# Reading a Nanobody Interface on the Spo0A C-Terminal Domain

## The surface under the binder

The binder covers a patch made mostly of helix surface, with loops along its edges. Part of the patch is greasy, part carries acidic side chains, and lysines sit at one margin. It belongs to the C-terminal domain of the bacterial sporulation initiation factor Spo0A, a regulator that controls entry into sporulation. The binder is a nanobody, a single antibody domain that reaches its target through three loops (CDR1, CDR2 and CDR3) and some of the framework between them. Every structure described here, and every gain, loss or standstill in binding, is a computed estimate and not a measurement.

Target sequence: MRKIREQIYQDLRKLGLADSYYGEKFLYLALEIIQEEPTRLCCISKQIYPEIAKQYDTNIVCVERNLRTFISKLWETGHYEYFEKLAGKTLNKKPSNGEFLDIMSMYLENVDE

Starting binder sequence: EVQLVESGGGVVQPGGSLRLSCAASGSLYNVEIQAWYRQAPGKQRELVALITGDGKAASADSVKGRFTISRVNAKDTVYLQMNSLRPEDTALYYCYMKDKVYGRTVNYWGQGTLVTVSS

Folding the sequences together gives this model.
Amino acid sequence: MRKIREQIYQDLRKLGLADSYYGEKFLYLALEIIQEEPTRLCCISKQIYPEIAKQYDTNIVCVERNLRTFISKLWETGHYEYFEKLAGKTLNKKPSNGEFLDIMSMYLENVDE
Amino acid sequence: EVQLVESGGGVVQPGGSLRLSCAASGSLYNVEIQAWYRQAPGKQRELVALITGDGKAASADSVKGRFTISRVNAKDTVYLQMNSLRPEDTALYYCYMKDKVYGRTVNYWGQGTLVTVSS
Repeated sequence: MRKIREQIYQDLRKLGLADSYYGEKFLYLALEIIQEEPTRLCCISKQIYPEIAKQYDTNIVCVERNLRTFISKLWETGHYEYFEKLAGKTLNKKPSNGEFLDIMSMYLENVDE
Repeated sequence: EVQLVESGGGVVQPGGSLRLSCAASGSLYNVEIQAWYRQAPGKQRELVALITGDGKAASADSVKGRFTISRVNAKDTVYLQMNSLRPEDTALYYCYMKDKVYGRTVNYWGQGTLVTVSS
């Protein structure tokens, strides 16, 4: 289900992050895809980005760039600490898109209501 | 209480093969994910291969065609078959299992087994 998107969205808005980043939207869809088919984590550029690109009528390069930019923004501004708190884990280096998706998928629970 | 125990690591020449094993000691309830990760010195831990509870498996692009994850039917033992090993595969290899216990996720990690590929 899409409970992860709703939880993260509300929390990011409480932190004051503007809802203007396509990277945030791509992150939500990537996490939903992983929840349904976790093996796609093994090859995100071939198994995740194309589906996002199709849904948002864009290309794989744009998907990769927007995800990377959003993650960089979180890292640089300290908003990344929210995800570390959620995951219960500290990161010593800025993660790649794949590493970030892997970490989030591992520690975010899919809670049925 | 579940513990994961890896074995099968060692020193091997480039081009060689190793088979890693990971056994769960204790009761697993509803295993969703079983995977192998590795961490080389100075690098972050990376996913190597993953198998789902219903048996779908994949390997990361960096090892595709060379490493294969598999398991026994009882899902308490997983393997990583490593072929055509290269020096860059040198790392500490960790077993991971994601279990679902009464609706809650429980993540299990092994202590790791060292693989060294050197001439």

Residues are numbered sequentially along each chain, not by an antibody scheme.

In the starting model, binder Leu50 and Ala58 in CDR2 and Ile33 in CDR1 lay against the target's Pro38, Thr39 and Cys42. Framework Leu47 covered target Leu41 and Cys42. Across the patch, binder Tyr37, Tyr96 and Trp109 rested on target Met106, and Tyr37 also hydrogen-bonded to target Asp102. Binder Gln44 sat beside target Lys93 and Glu99. This starting design was the first template, the design against which each variant was compared.

## The third and first loops

The first variant carried two CDR3 substitutions, Lys98 to Phe and Asn107 to Phe. The binding call was a prediction of much weaker binding than the template's, so the template stayed as it was. Lys98 had made only light contact with target Ser105 and Met106, and Asn107 with Met106 and Tyr107. The new complex could not be placed reliably, so its contacts cannot be read. Two large aromatic rings may simply have been too bulky here, but the pair cannot be separated.

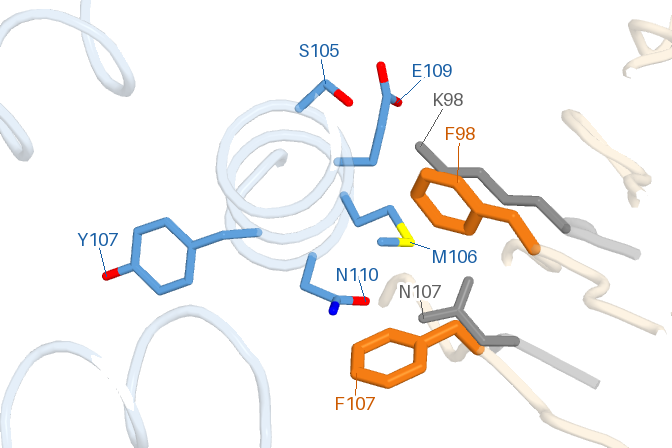
Lys98 to Phe and Asn107 to Phe near target Ser105, Met106, Tyr107, Glu109 and Asn110, with old side chains gray, new ones orange and target residues blue. Only one of the repeated predictions is pictured each time, with dashes for its possible hydrogen bonds; a bond that most other predictions lack is treated as absent in the text.

Next came the binder carrying Gln34 to Met in CDR1, which was predicted to outperform the template in binding the target. It became the new template. Neither the glutamine nor the methionine made a lasting contact with the target, so the contacts do not explain the gain.

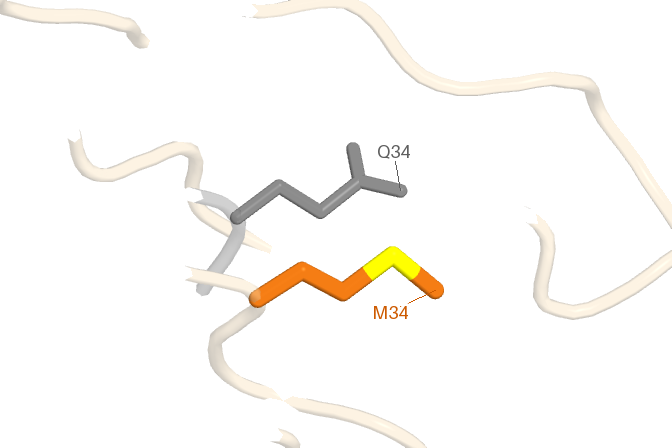
Gln34 to Met in CDR1, with no target residue close enough to be drawn.

## The second loop over Pro38 and Thr39

Leu50 to Ile in CDR2 was computed together with Tyr102 to Leu in CDR3, and the outcome against the template was negative for predicted binding. Neither was kept. Leu50 had packed against target Pro38 and Thr39; Ile50 kept both and added Cys42. Residue 102 had no lasting target contact before or after. Elsewhere, binder Asp61 lost its packing against target Cys43, which may have contributed. The loss cannot be assigned to either substitution.

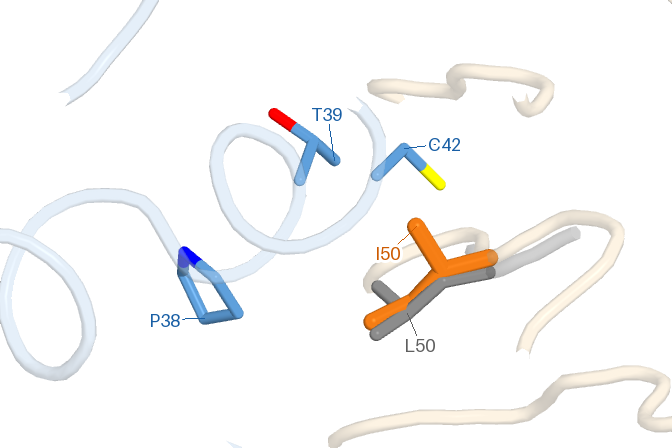
Leu50 to Ile beside target Pro38, Thr39 and Cys42.

Relative to the template, Ala58 to Asn in CDR2 with Lys98 to Tyr in CDR3 weakened the predicted association with the target, and the template was retained. Asn58 kept Ala58's packing on target Thr39 and Cys42, and its side chain added hydrogen bonds to the backbone of Thr39 and to Gln47. Lys98, which in this template formed a salt bridge with target Glu109, gave way to a tyrosine that packed on and hydrogen-bonded to the same glutamate. Binder Asp61 also gained packing on target Lys46, and binder Thr105 a hydrogen bond to target Asn110. Losing a positive charge opposite Glu109 is one plausible cost, though the two changes came together.

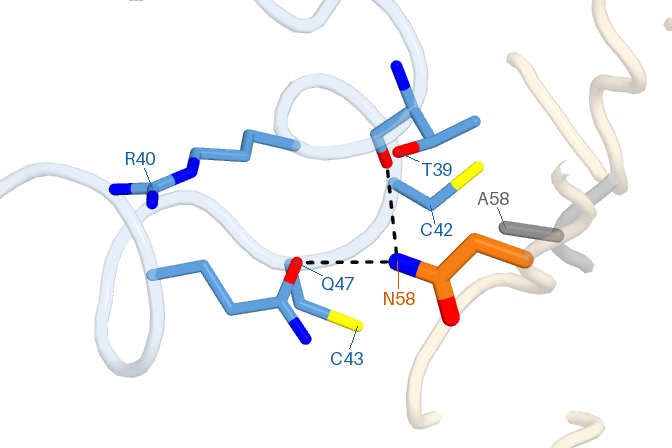
Ala58 to Asn near target Thr39, Arg40, Cys42, Cys43 and Gln47.

## The third loop beside Met106 and Glu109

The Asn107 to Asp variant was set against the template, and its predicted binding was judged worse, so Asn107 stayed. The asparagine had only brushed target Met106, whereas the aspartate hydrogen-bonded to target Asn110. The extra bond did not bring a predicted gain. One possible reason is the new negative charge, introduced near a stretch of target that already holds Asp102 and Glu109.

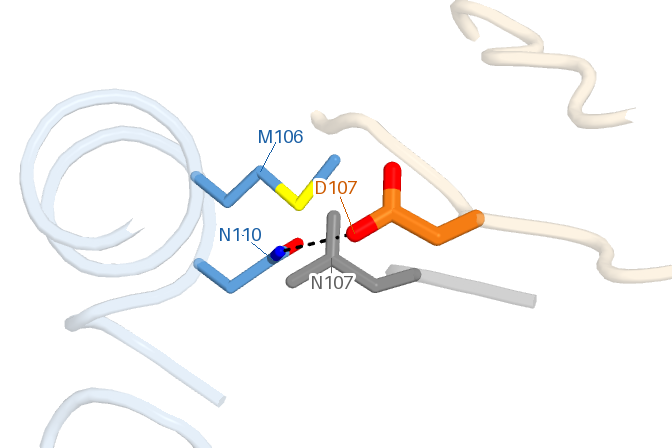
Asn107 to Asp near target Met106 and Asn110.

For Thr105 to Gly, also in CDR3, the binding call was a prediction of roughly unchanged binding, and the template was not replaced. The threonine side chain had hydrogen-bonded to the backbone of target Glu109 and packed against that residue; glycine, with no side chain, made no lasting contact. Meanwhile, binder Lys100 formed a salt bridge with target Asp112, and binder Arg104 one with target Glu109. These new charge pairs may have offset what was lost.

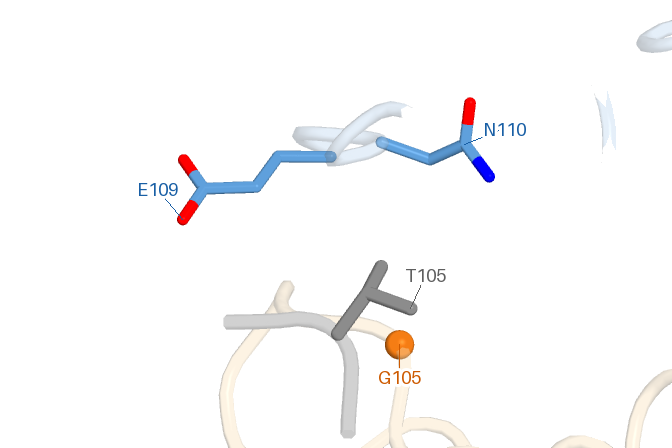
Thr105 to Gly near target Glu109 and Asn110.

## Leu50 and Ala58 against the first helix

The binder carrying Leu50 to Ala and, in CDR3, Val106 to Leu was predicted to fall far short of the template in binding the target. Both substitutions were dropped. Leu50 had packed on target Pro38 and Thr39, while Val106 had made no lasting target contact. The variant had no trustworthy placement, so its new contacts are unknown. Alanine offers less greasy surface than leucine, which may have mattered, but Val106 changed too.

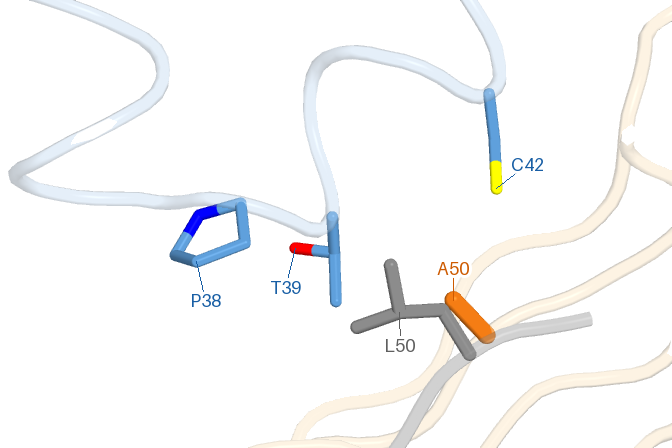
Leu50 to Ala beside target Pro38, Thr39 and Cys42.

Leu50 to Phe was computed with Tyr102 to Leu, and the outcome against the template was strongly negative for predicted binding. The template stood. Leu50 again gave up a position against target Pro38 and Thr39, while Tyr102 had no lasting target contact to lose. The model did not settle on a reliable arrangement. Phenylalanine is greasy like leucine but bulkier, so crowding is a possible cause, though not one this pair can isolate.

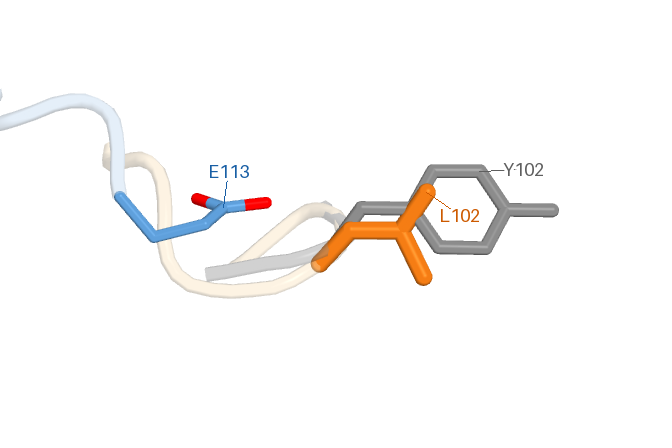
Tyr102 to Leu, laid onto the earlier design's pose, with target Glu113.

Relative to the template, Ala58 to Leu with Tyr102 to Asn weakened the predicted association with the target, and neither was carried forward. Ala58 had packed on target Thr39 and Cys42; Leu58 kept both and reached Cys43 and Gln47 as well. Asp61 gained packing on target Lys46, and residue 102 still made no lasting contact. The variant touched more of the target yet was predicted to bind less well, which the contacts do not explain.

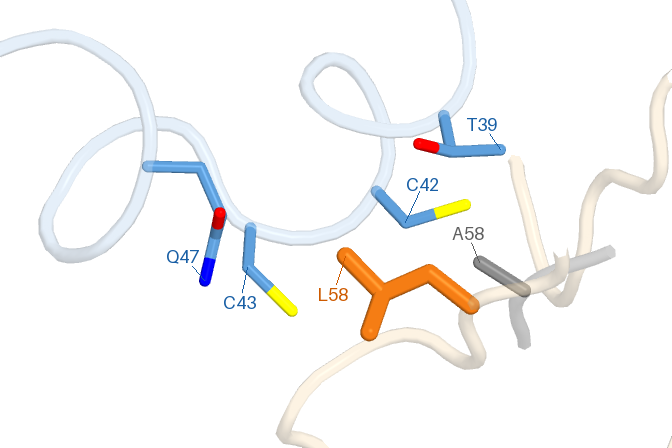
Ala58 to Leu beside target Thr39, Cys42, Cys43 and Gln47.

## The charged side near Glu109

The variant with Lys98 to Arg and Tyr102 to Gly, both in CDR3, was compared with the template, and its predicted binding was judged better. Both substitutions entered the new template. Arg98 kept the lysine's salt bridge with target Glu109 and also packed against it. Residue 102 had no lasting target contact in either form. A larger side chain that keeps its positive charge suits an acidic partner, so Arg98 may have helped, but the contribution of Gly102 is unknown.

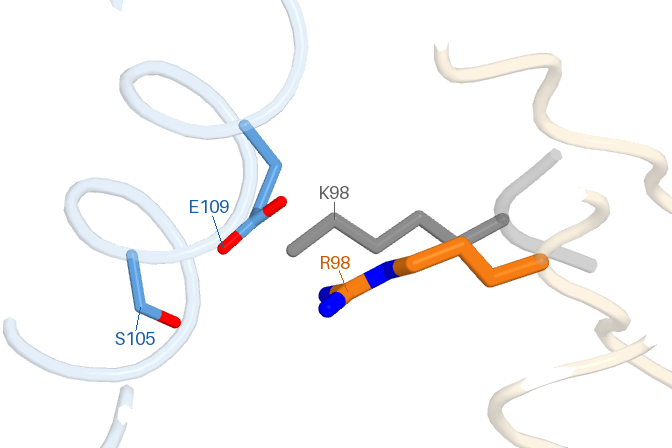
Lys98 to Arg near target Ser105 and Glu109.

For Lys100 to Asn, two positions along the same loop, the binding call was a prediction of weaker binding than the template's. Lys100 was kept. It had formed a salt bridge with target Glu109, and the asparagine made no lasting contact. The likeliest reading is that a neutral side chain could not replace the lysine's attraction to the glutamate.

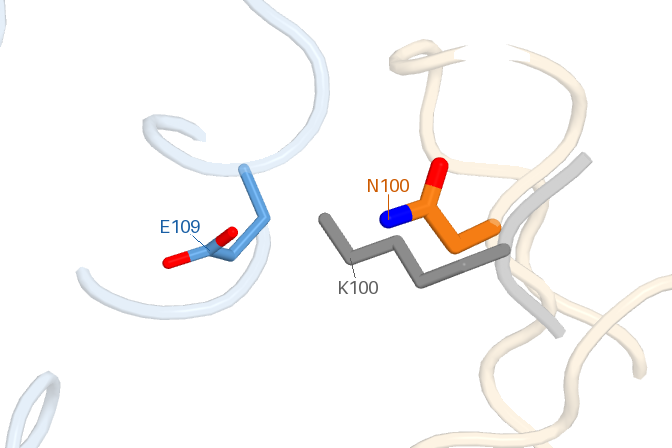
Lys100 to Asn near target Glu109.

## The tip and edge of the second loop

The binder carrying Gly53 to Ser in CDR2 was predicted to match the template, more or less, in binding the target, and the template was left alone. Neither glycine nor serine made a lasting contact with the target. A small change away from the interface would be expected to matter little.

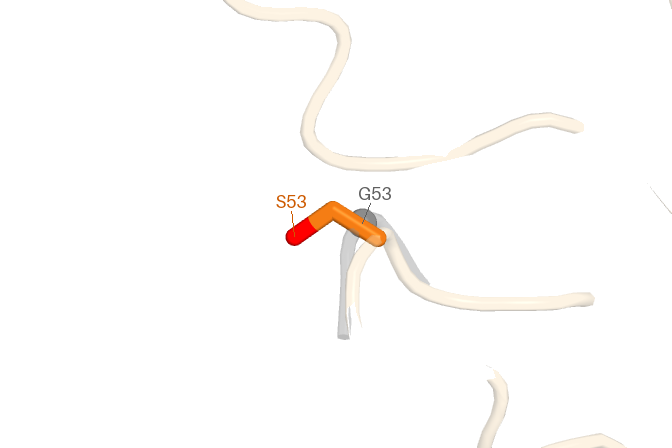
Gly53 to Ser in CDR2, with no target residue close enough to be drawn.

Ala58 to Thr was computed with its neighbor's substitution, Ser59 to Val, and the outcome against the template was strongly negative for predicted binding. Neither was retained. Ala58 had packed on target Thr39 and Cys42, and Ser59 had lightly touched Cys42 and Cys43. With no dependable pose for the variant, the replacement contacts are unknown. Both new side chains are bulkier, so poor fit is possible, but the two effects cannot be divided.

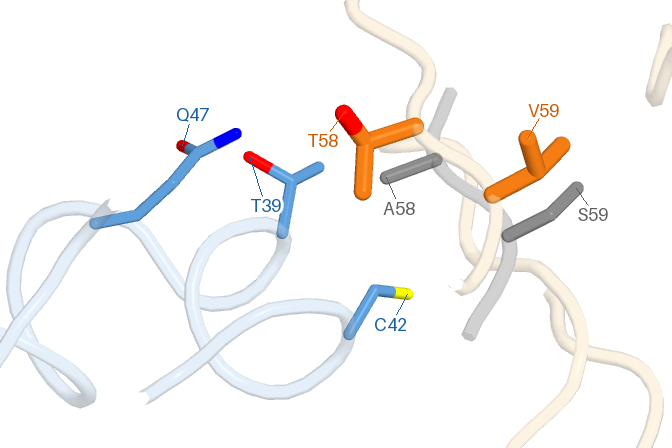
Ala58 to Thr and Ser59 to Val near target Thr39, Cys42 and Gln47.

## The Asn110 edge and the Pro38 contact

Relative to the template, Ile33 to Val in CDR1 with Thr105 to Lys in CDR3 strengthened the predicted association with the target, and both passed into the new template. Val33 still packed on target Pro38. Thr105 had bonded to the backbone of target Glu109 and packed on that residue. Lys105 instead bonded through its side chain to the backbone of target Ser105 and Leu108, packed on Leu108 and hydrogen-bonded to Asn110.

The surroundings shifted too. Binder Glu32 gained a hydrogen bond to target Asn110 and no longer sat close to the like-charged Glu109, while binder Asn107 bonded to the backbone of Met106. In exchange, Arg98 lost its packing on Glu109, and Lys100 its salt bridge there. The longer, polar-tipped lysine may account for much of the gain, but Val33 came with it.

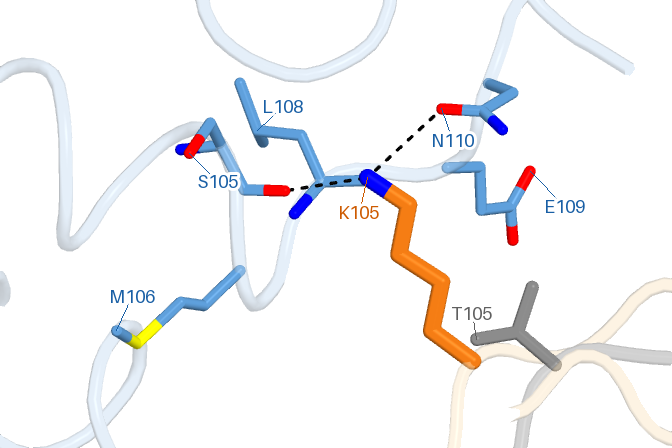
Thr105 to Lys near target Ser105, Met106, Leu108, Glu109 and Asn110.

The Leu50 to Phe variant, this time with no other change, was compared with the template, and its predicted binding was judged far worse. Leu50 remained, packed on target Pro38 and Thr39. The phenylalanine variant again lacked a reliable pose. Because nothing else changed, the predicted loss belongs to this substitution, and the ring's greater bulk is a reasonable suspect.

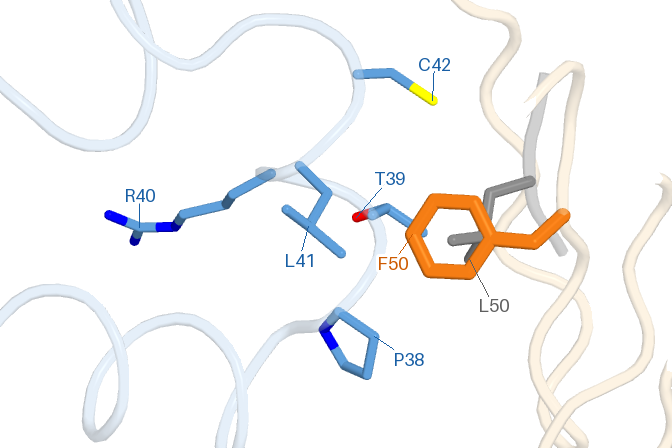
Leu50 to Phe beside target Pro38, Thr39, Arg40, Leu41 and Cys42.

For Lys105 to Arg, the binding call was a prediction of weaker binding than the template's, and the lysine stayed. Arg105 kept the side-chain hydrogen bonds to the backbone of target Ser105 and Leu108, but lost the packing on Leu108 and the bond to Asn110. Glu32 lost its own bond to Asn110 as well. Both side chains are positively charged, so charge alone does not seem to be enough here.

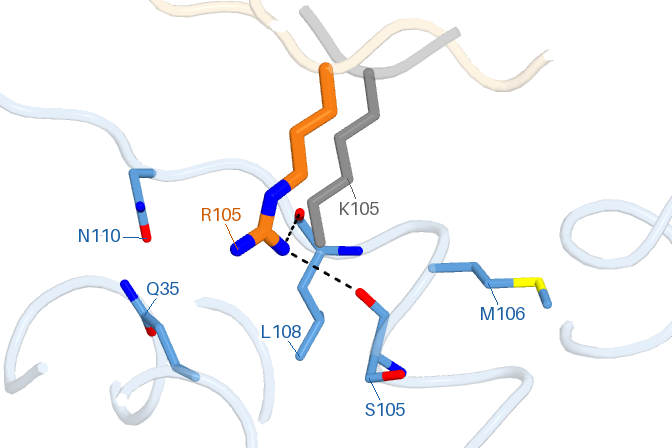
Lys105 to Arg near target Gln35, Ser105, Met106, Leu108 and Asn110.

The binder carrying Leu50 to Ser and Ala57 to Phe, both in CDR2, was predicted to fall far behind the template in binding the target. The template held. Leu50 had packed on target Pro38 and Thr39, and Ala57 had lightly touched Thr39. No reliable pose emerged. A small polar serine is a poor substitute for a greasy leucine, but the bulky Phe57 could equally have done the damage.

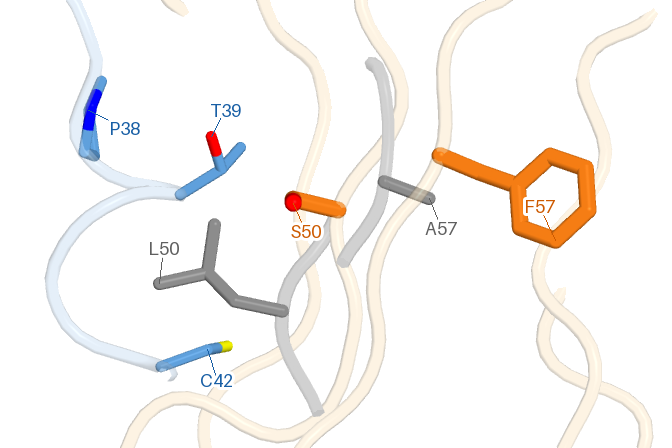
Leu50 to Ser and Ala57 to Phe near target Pro38, Thr39 and Cys42.

Glu32 to Val in CDR1 was computed with Leu50 to Phe, and the outcome against the template was strongly negative for predicted binding. Neither was adopted. Glu32 had hydrogen-bonded to target Asn110, which valine's side chain cannot do, and Leu50 had packed on Pro38 and Thr39. The pose was again unreliable. Phe50 alone had already been predicted to do great harm, so this result says little about Glu32.

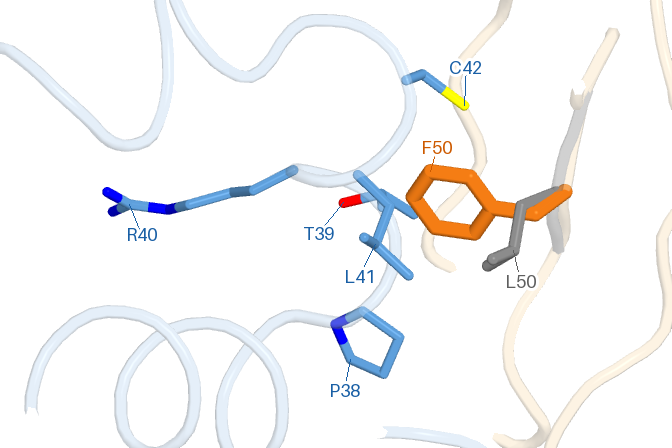
Leu50 to Phe, laid onto the earlier design's pose, with target Pro38, Thr39, Arg40, Leu41 and Cys42.

## The finished complex

The best design overall was the variant that brought in Val33 and Lys105. It differed from the starting binder by Ile33 to Val, Gln34 to Met, Lys98 to Arg, Tyr102 to Gly and Thr105 to Lys, and was predicted to bind far better than that start.

Final binder sequence: EVQLVESGGGVVQPGGSLRLSCAASGSLYNVEVMAWYRQAPGKQRELVALITGDGKAASADSVKGRFTISRVNAKDTVYLQMNSLRPEDTALYYCYMRDKVGGRKVNYWGQGTLVTVSS

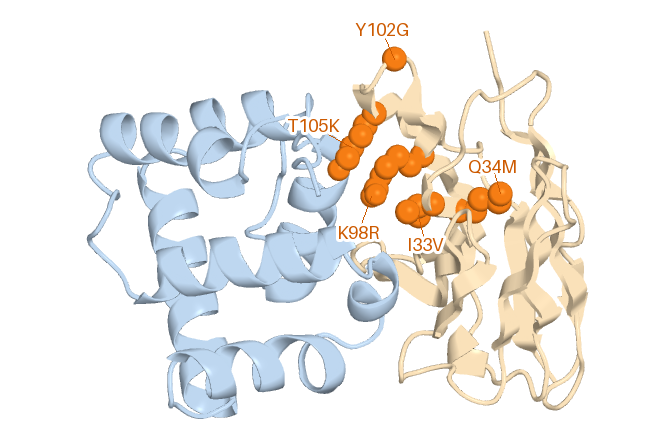
The whole final complex, with the target pale blue, the binder pale orange and the side chains that differ from the start shown as orange spheres.

## What this target wants from a binder

On the Pro38, Thr39 and Cys42 side, the predictions favored a close greasy fit. Position 50 wanted leucine: phenylalanine alone was strongly disfavored, and isoleucine, alanine and serine also did worse, though each came with a partner. Position 58 favored small alanine over asparagine, leucine and threonine, again only in paired tests. Position 33 accepted valine against Pro38.

Along the Ser105 to Asn110 stretch, the predictions favored long, positively charged side chains placed with care. Lysine at 105 looked best, arginine there was worse, and glycine had roughly equaled the original threonine. At 98, arginine was favored in company with Gly102. Lysine at 100 beat asparagine when it faced Glu109, although the final model no longer relied on that salt bridge. At 107, asparagine was preferred to aspartate, a caution against adding negative charge here.

Framework residues Tyr37, Leu47 and Trp109 supported the final model with aromatic or greasy contacts, but were never varied. Met34 was favored for reasons the contacts do not show. What the predictions advise avoiding is bulk at position 50 and the assumption that more contacts mean better binding: Leu58 and Asn58 each added contacts in variants that were predicted to be worse.